User: The target is a thaumatin-like protein from Poales.

Target sequence: KNLDFFDISLIDGYNVPMSFLPAPGSPGCPKGGPQCPRVITPHCPNELRAAGGCNNACTVFKEDRYCCTGSAANNCGPTDYSRFFKGQCSDAYSYPKDDATSTYTCPGGTNYQVIFCP

Starting minibinder: MKRATILIRRDEEPPPPATERGPAAKARIRNKADEREIEVWKKPVRDEDGRLIYEPVVARSRRPR

Folding the sequences together gives this model.
Amino acid sequence: KNLDFFDISLIDGYNVPMSFLPAPGSPGCPKGGPQCPRVITPHCPNELRAAGGCNNACTVFKEDRYCCTGSAANNCGPTDYSRFFKGQCSDAYSYPKDDATSTYTCPGGTNYQVIFCP
Amino acid sequence: MKRATILIRRDEEPPPPATERGPAAKARIRNKADEREIEVWKKPVRDEDGRLIYEPVVARSRRPR
């Protein structure tokens, strides 16, 4: 019952690859952890490009349908932009309601490794 | 880009809040029993020569009610 819920989120954009794994030998983590090893920035849509990386659409356009806020808070699905990020890393949140494919669990108290540029 | 590994241990004291700047993927941990969140990312900054470098950030917070 005491569980850590963990994820990689691309909702605030992307810069360098990362993997987010329970420490070796950790028990009770059914799906392991999310991994985004692909370099994504060269493929970033032009309108989302930023110094140092690739923004997600919510940051750039600040619209409810991208941010899942306001009028879209209870009716928010994927967009062409979130599908770009999901195609680059299927393990990660591509938009705020992407829970079904993006959330991982381990027992509470598990130690983790965040590995950049794996 | 050189491989870097950050170890996350649940019993560490929280660091001060970090100011976000620029796009970054975030590794996030939450636990309902203690209502604490941990986020880890690389922050793009420019060095003295104007080159982009990526500084690791670890932020720990308690979720507001």

All structures and outcomes here are model predictions, untested by experiment.

Is the binder mutation A27K predicted to gain affinity?

Reply: No, predicted affinity drops sharply. A27, in the binder's second strand, rests against target F20 and V114, whereas with lysine the model cannot place the binder reliably. A long, charged side chain probably cannot fit this hydrophobic spot. The starting design remains the baseline.

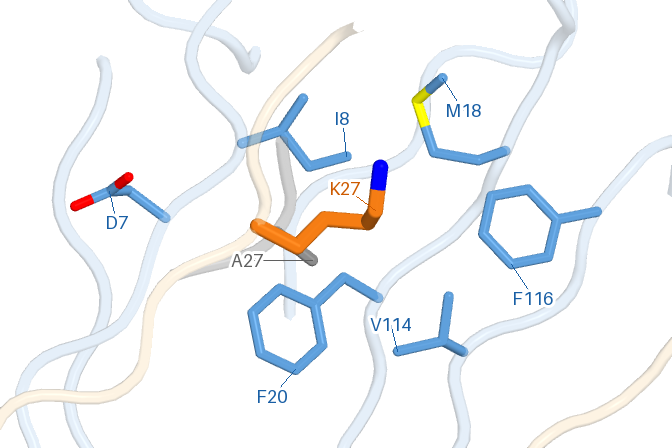
A27K near target M18, F20, V114 and F116, with the old side chain gray, the new one orange and target residues blue. Dashes in these pictures mark polar contacts in a single prediction; the text counts only contacts that most of the models share.

User: Compare the R3E and I8T variant with the baseline: which should bind more tightly?

Reply: Neither; their predictions look equivalent, so the baseline stays. In the binder's opening loop, R3 lies against target I115, while E3 makes a backbone hydrogen bond to target F116 instead. In the first strand, I8 contacts target F20, Y112 and V114, but the smaller, polar T8 meets only target N111. The strand's backbone pairing shifts, which may offset the lost packing.

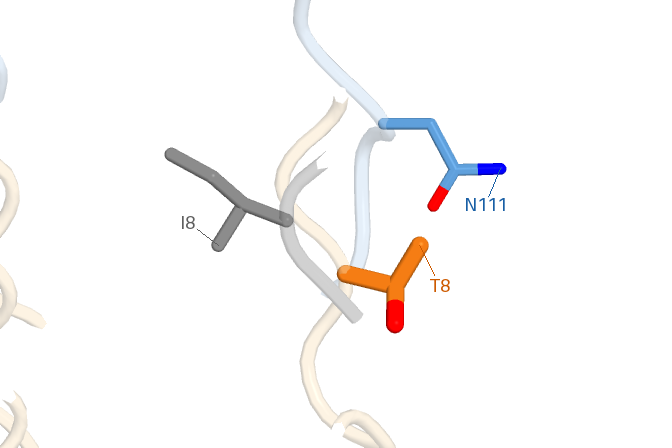
I8T beside target N111, with the old binder laid onto the new pose.

User: What would you expect R28S with K42R to do to binding?

Reply: Probably weaken it. Serine keeps the second strand's backbone bond to target D7 but loses R28's salt bridge to it and its packing against target D7 and S9. In the third strand, R42 reproduces K42's contacts with target N15, V16 and F116. The losses point toward R28S, though neither mutation is isolated.

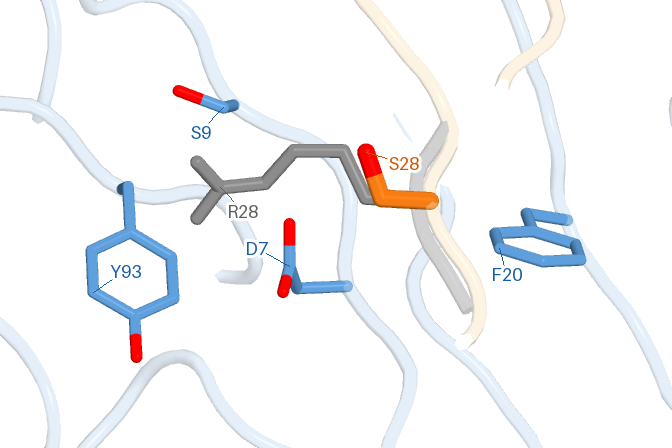
R28S near target D7, S9 and Y93.

User: What's the predicted binding outcome of R3Y with Y54Q?

Reply: A reduction. Y3 touches target I115 just as arginine does. Y54, in the binder's fourth strand, covers target N15, V16 and G52 and hydrogen-bonds to the G52 backbone, while glutamine makes no lasting contact. Binder L52 also leaves target G52. Losing the aromatic ring is a plausible cause, but R3Y may contribute.

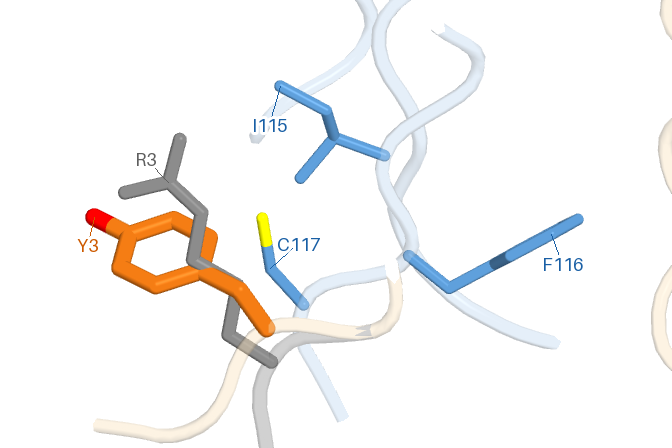
R3Y beside target I115, F116 and C117.

User: Is I8Y with L52K predicted to gain affinity?

Reply: No, it lowers predicted affinity. Y8 only grazes target Y112, giving up isoleucine's hydrophobic packing and backbone bond. In the fourth strand, K52 only brushes target G52, where leucine sits snugly. Tyrosine may be too bulky here, though the two mutations cannot be separated.

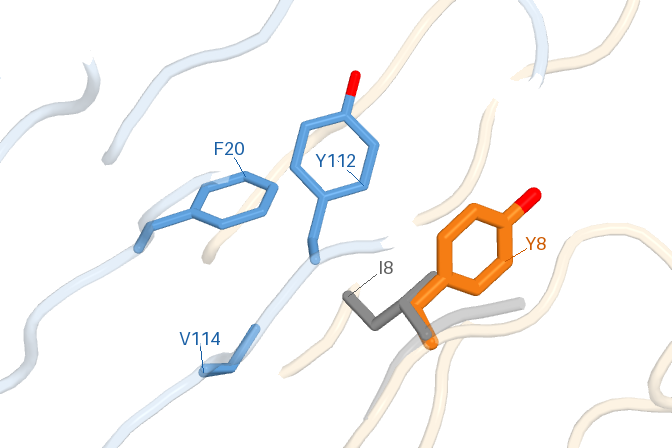
I8Y near target F20, Y112 and V114.

User: Which should bind more tightly, the R10Y and A27R variant or the baseline?

Reply: The baseline, by a wide predicted margin. The variant has no dependable bound arrangement. Tyrosine cannot form the salt bridge that binder loop residue R10 makes with target D4, and R27 brings bulk and charge to target F20 and V114. The resemblance to A27K suggests that position 27 could be enough to explain it.

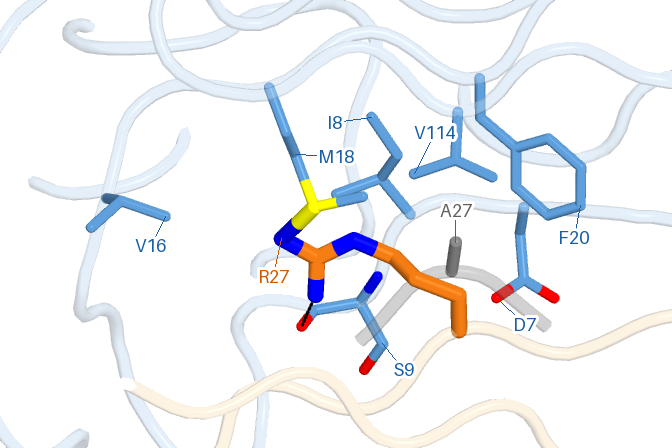
A27R near target M18, F20 and V114.

User: How would you expect A25Q with K32F to affect binding?

Reply: It probably weakens it. Binder loop residue A25 touches target Y14 and makes a backbone bond to target G13. Glutamine reaches further, to target L10 and M18 and the backbones of N15 and V16, but the neighboring binder residues lose contacts with target D12. Loop residue K32 only skims target L3 and F5, and F32 finds no steady partner. The added contacts may come at the cost of a displaced loop.

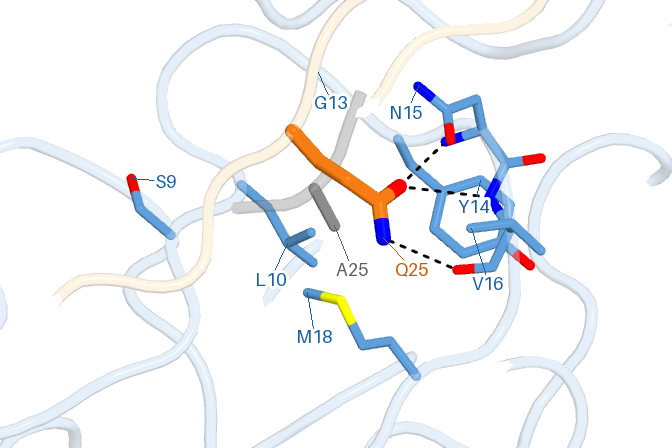
A25Q among target L10, G13, Y14, N15, V16 and M18.

User: What's the predicted outcome of R3I?

Reply: No meaningful shift. Isoleucine gives up arginine's packing on target I115 and only lightly touches target F116 and C117. That I115 contact appears dispensable, and the baseline stays.

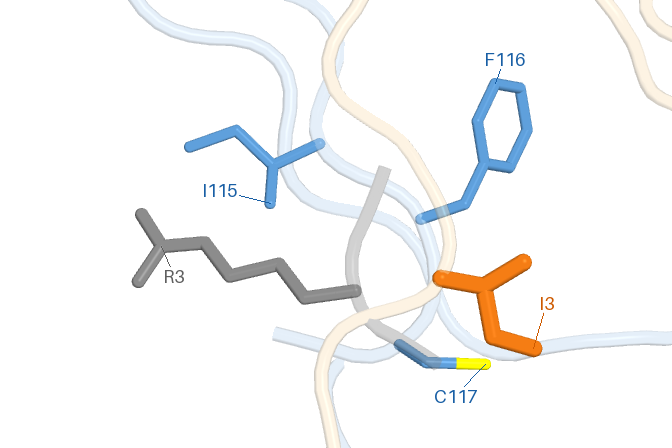
R3I beside target I115, F116 and C117.

User: Is A4S with I29F predicted to gain affinity?

Reply: Yes, predicted affinity improves, and this variant becomes the baseline. S4, in the first strand, keeps alanine's backbone bond to target F116. F29, in the second, keeps isoleucine's contacts with target D4, F20 and Y112 but loses target F6. An aromatic ring may fit better among those target rings, although the contacts show no clear gain and neither mutation can take sole credit.

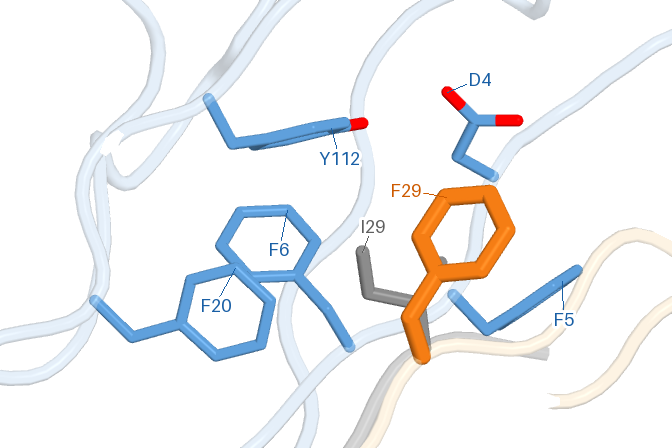
I29F near target D4, F6, F20 and Y112.

User: Compare K42Y with the new baseline: which should bind more tightly?

Reply: The baseline is predicted to. Tyrosine keeps the backbone bond to target N15 and the packing on target F116, but loses lysine's contact with target V16. Binder V40 also comes away from target V114. The rigid ring may fit this site less comfortably than a flexible chain.

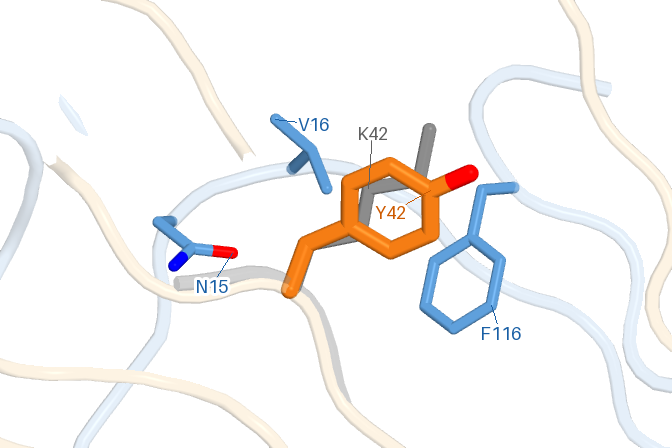
K42Y beside target N15, V16 and F116.

User: What would you expect from A27M?

Reply: Probably much weaker binding. Methionine adds target M18 and F116 to alanine's contacts with F20 and V114, yet binder I8 loses its backbone bond to target Y112, and binder R10 and A25 lose packing. Since an uncharged side chain also fares badly, size seems to be the problem: a long residue may wedge the partners apart.

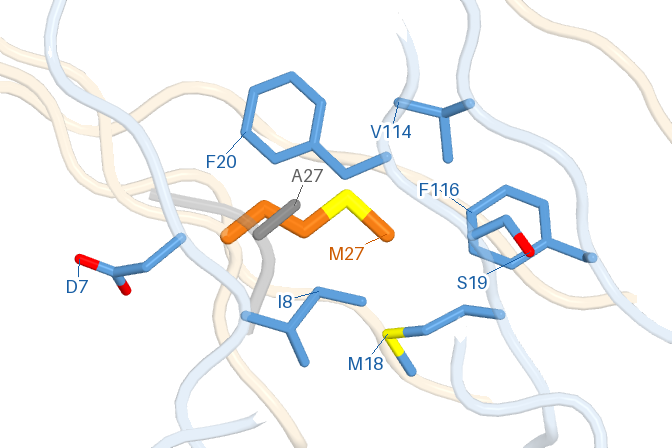
A27M among target M18, F20, V114 and F116.

User: What's the predicted binding outcome of P23L with Y54I?

Reply: A reduction. Binder loop residue P23 nestles against target A50, G53, C54 and N55, with a backbone bond to target N15. Leucine loses that bond, along with A50 and C54, and lies toward target G13 and Y14. Of tyrosine's target partners, I54 retains only V16. Either mutation could loosen the hold on these target loops.

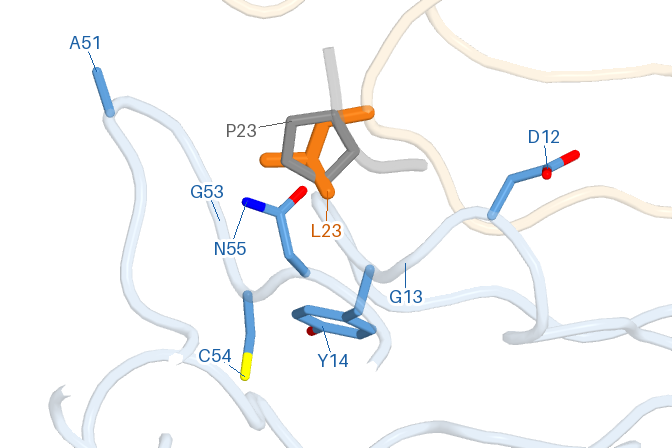
P23L near target G13, Y14, G53 and N55.

User: Is R3Q predicted to gain affinity?

Reply: No, predicted affinity falls steeply. Glutamine keeps target I115 and adds target C117 and P118. Further away, binder N31 loses hydrogen bonds to target N2 and L3, and binder R10 leaves target G109. Given that R3I is about neutral on the earlier baseline, the local contacts do not explain so large a drop.

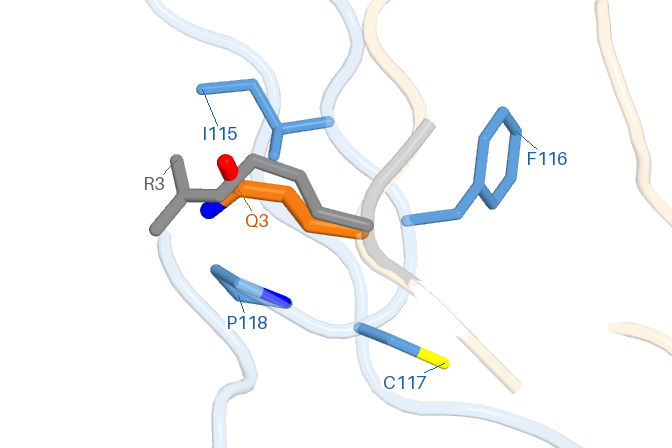
R3Q beside target I115, C117 and P118.

User: Which should bind more tightly, the P23S and N31L variant or the baseline?

Reply: The prediction favors the baseline. Serine loses proline's contacts and only grazes target D12. N31, in the second strand, hydrogen-bonds to target N2, D4 and the L3 backbone, whereas leucine's nonpolar side chain merely rests on D4. Both ends of this binder segment lose anchoring, so either mutation may be responsible.

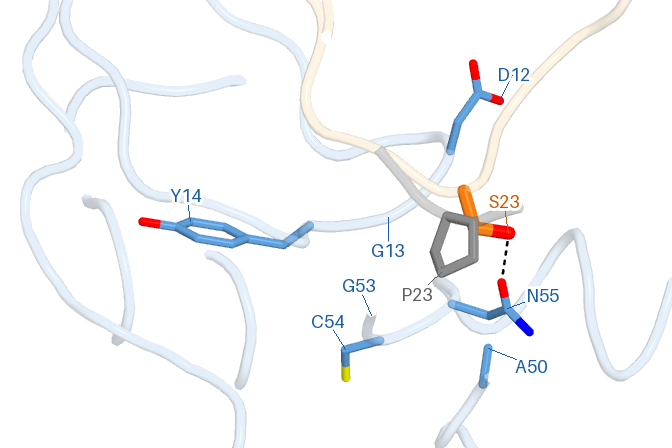
P23S near target D12, A50, G53 and N55.

User: What would you expect R28H to do to binding strength, if anything?

Reply: Probably nothing, so the baseline stays. Histidine keeps the backbone bond to target D7 and replaces the salt bridge with a hydrogen bond, while packing on target D7 and S9 disappears. A polar partner for D7 may be sufficient, one that the shorter serine does not supply in the earlier variant.

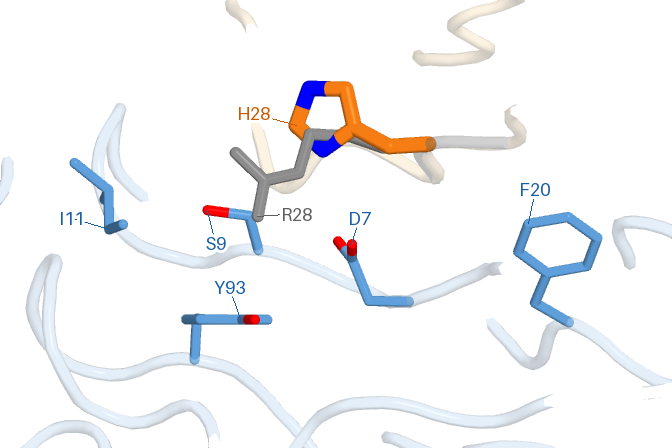
R28H near target D7, S9 and Y93.

User: What's the predicted outcome of K42L?

Reply: No meaningful shift, and it is not carried forward. Leucine keeps target N15 and F116 and loses target V16, so lysine's charge seems unnecessary. Tyrosine loses the same V16 contact and fares worse, which suggests that shape matters more than that contact.

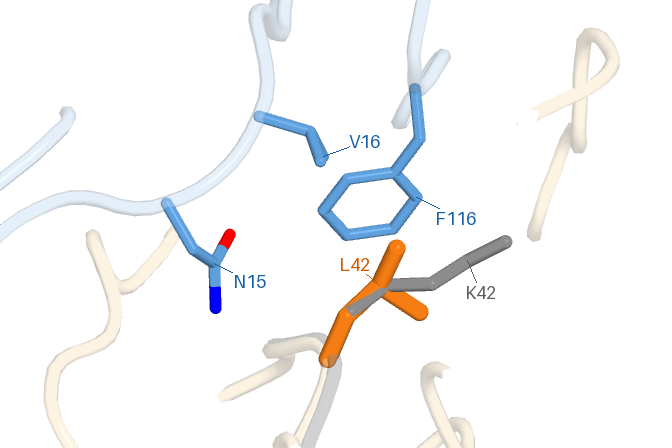
K42L beside target N15, V16 and F116.

User: Is K26Y predicted to gain affinity?

Reply: Yes, predicted affinity rises, making this the new baseline. In the second strand, tyrosine keeps lysine's backbone bond to target S9 and its packing on target D12. The salt bridge to D12 goes, but binder R21 forms one instead, while binder A24 and A25 each give up some contact. The ring may offer a firmer packing surface while arginine satisfies the charge.

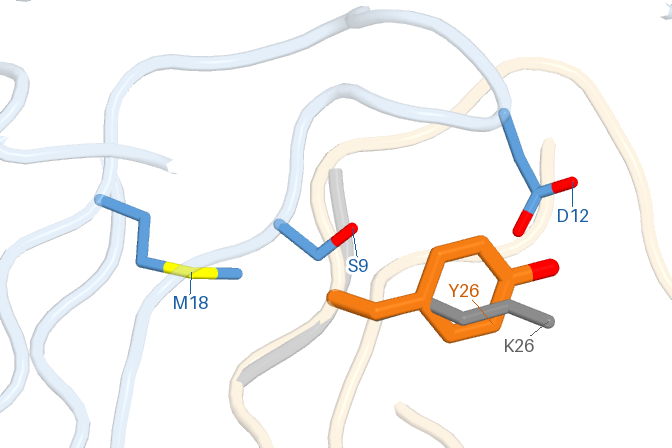
K26Y near target S9, D12 and M18.

User: Compare D11G with the baseline: which should bind more tightly?

Reply: Neither; they are predicted to be equivalent. This binder loop position makes no sustained target contact as aspartate or glycine, so removing the side chain appears to cost little. The baseline stays.

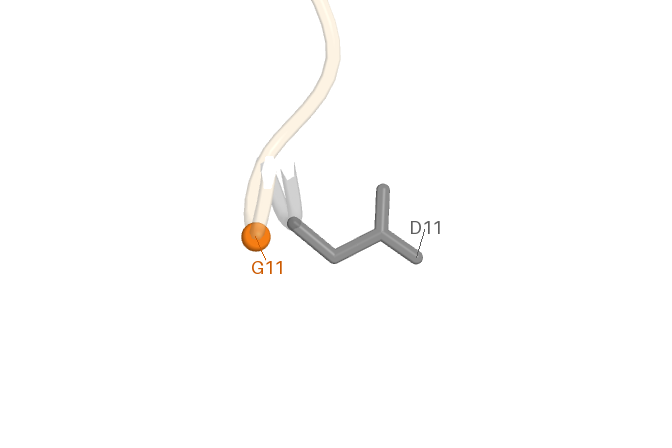
D11G, with no target residue close enough to be drawn.

User: Which design is best overall?

Reply: The one carrying A4S, I29F and K26Y. It is predicted to bind far better than the start, with a confidently modelled interface.

Final sequence: MKRSTILIRRDEEPPPPATERGPAAYARFRNKADEREIEVWKKPVRDEDGRLIYEPVVARSRRPR

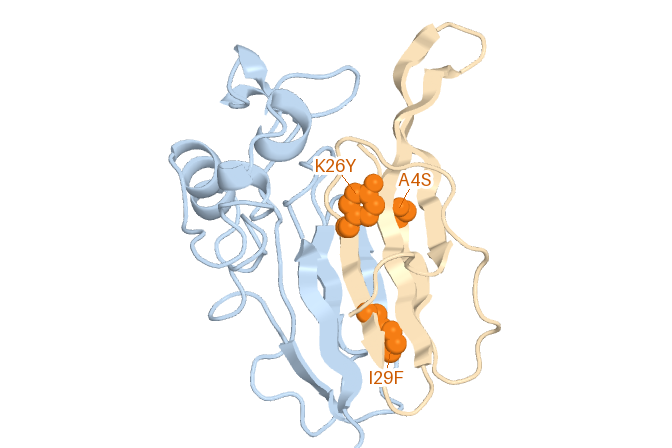
The final complex, with the target pale blue, the binder pale orange and the side chains that differ from the start as orange spheres.

User: What does this target want from a binder?

Reply: The predictions favor pairing with two target strands: binder residues 4, 6 and 8 bond to the backbones of target F116, V114 and Y112, and binder residues 26, 28 and 30 to target S9, D7 and F5. Between them lies a hydrophobic patch around target F20. There they favor tiny A27, flanked by I8 and F29, though F29's gain is seen only together with S4.

At the edges, they favor Y26 against target D12 with R21 supplying the charge, arginine or histidine at 28 for target D7, and lysine or leucine at 42 against target F116. Binder P23, A25 and Y54 on the target loops around N15 and G52, and N31 by target N2 and D4, look worth keeping, although the evidence comes from paired mutations.

Above all, the predictions disfavor long side chains at binder position 27, charged or not, followed by glutamine at 3 and tyrosine at 42. Extra contacts from one side chain are no sign of better predicted binding when the surrounding interface loses its own.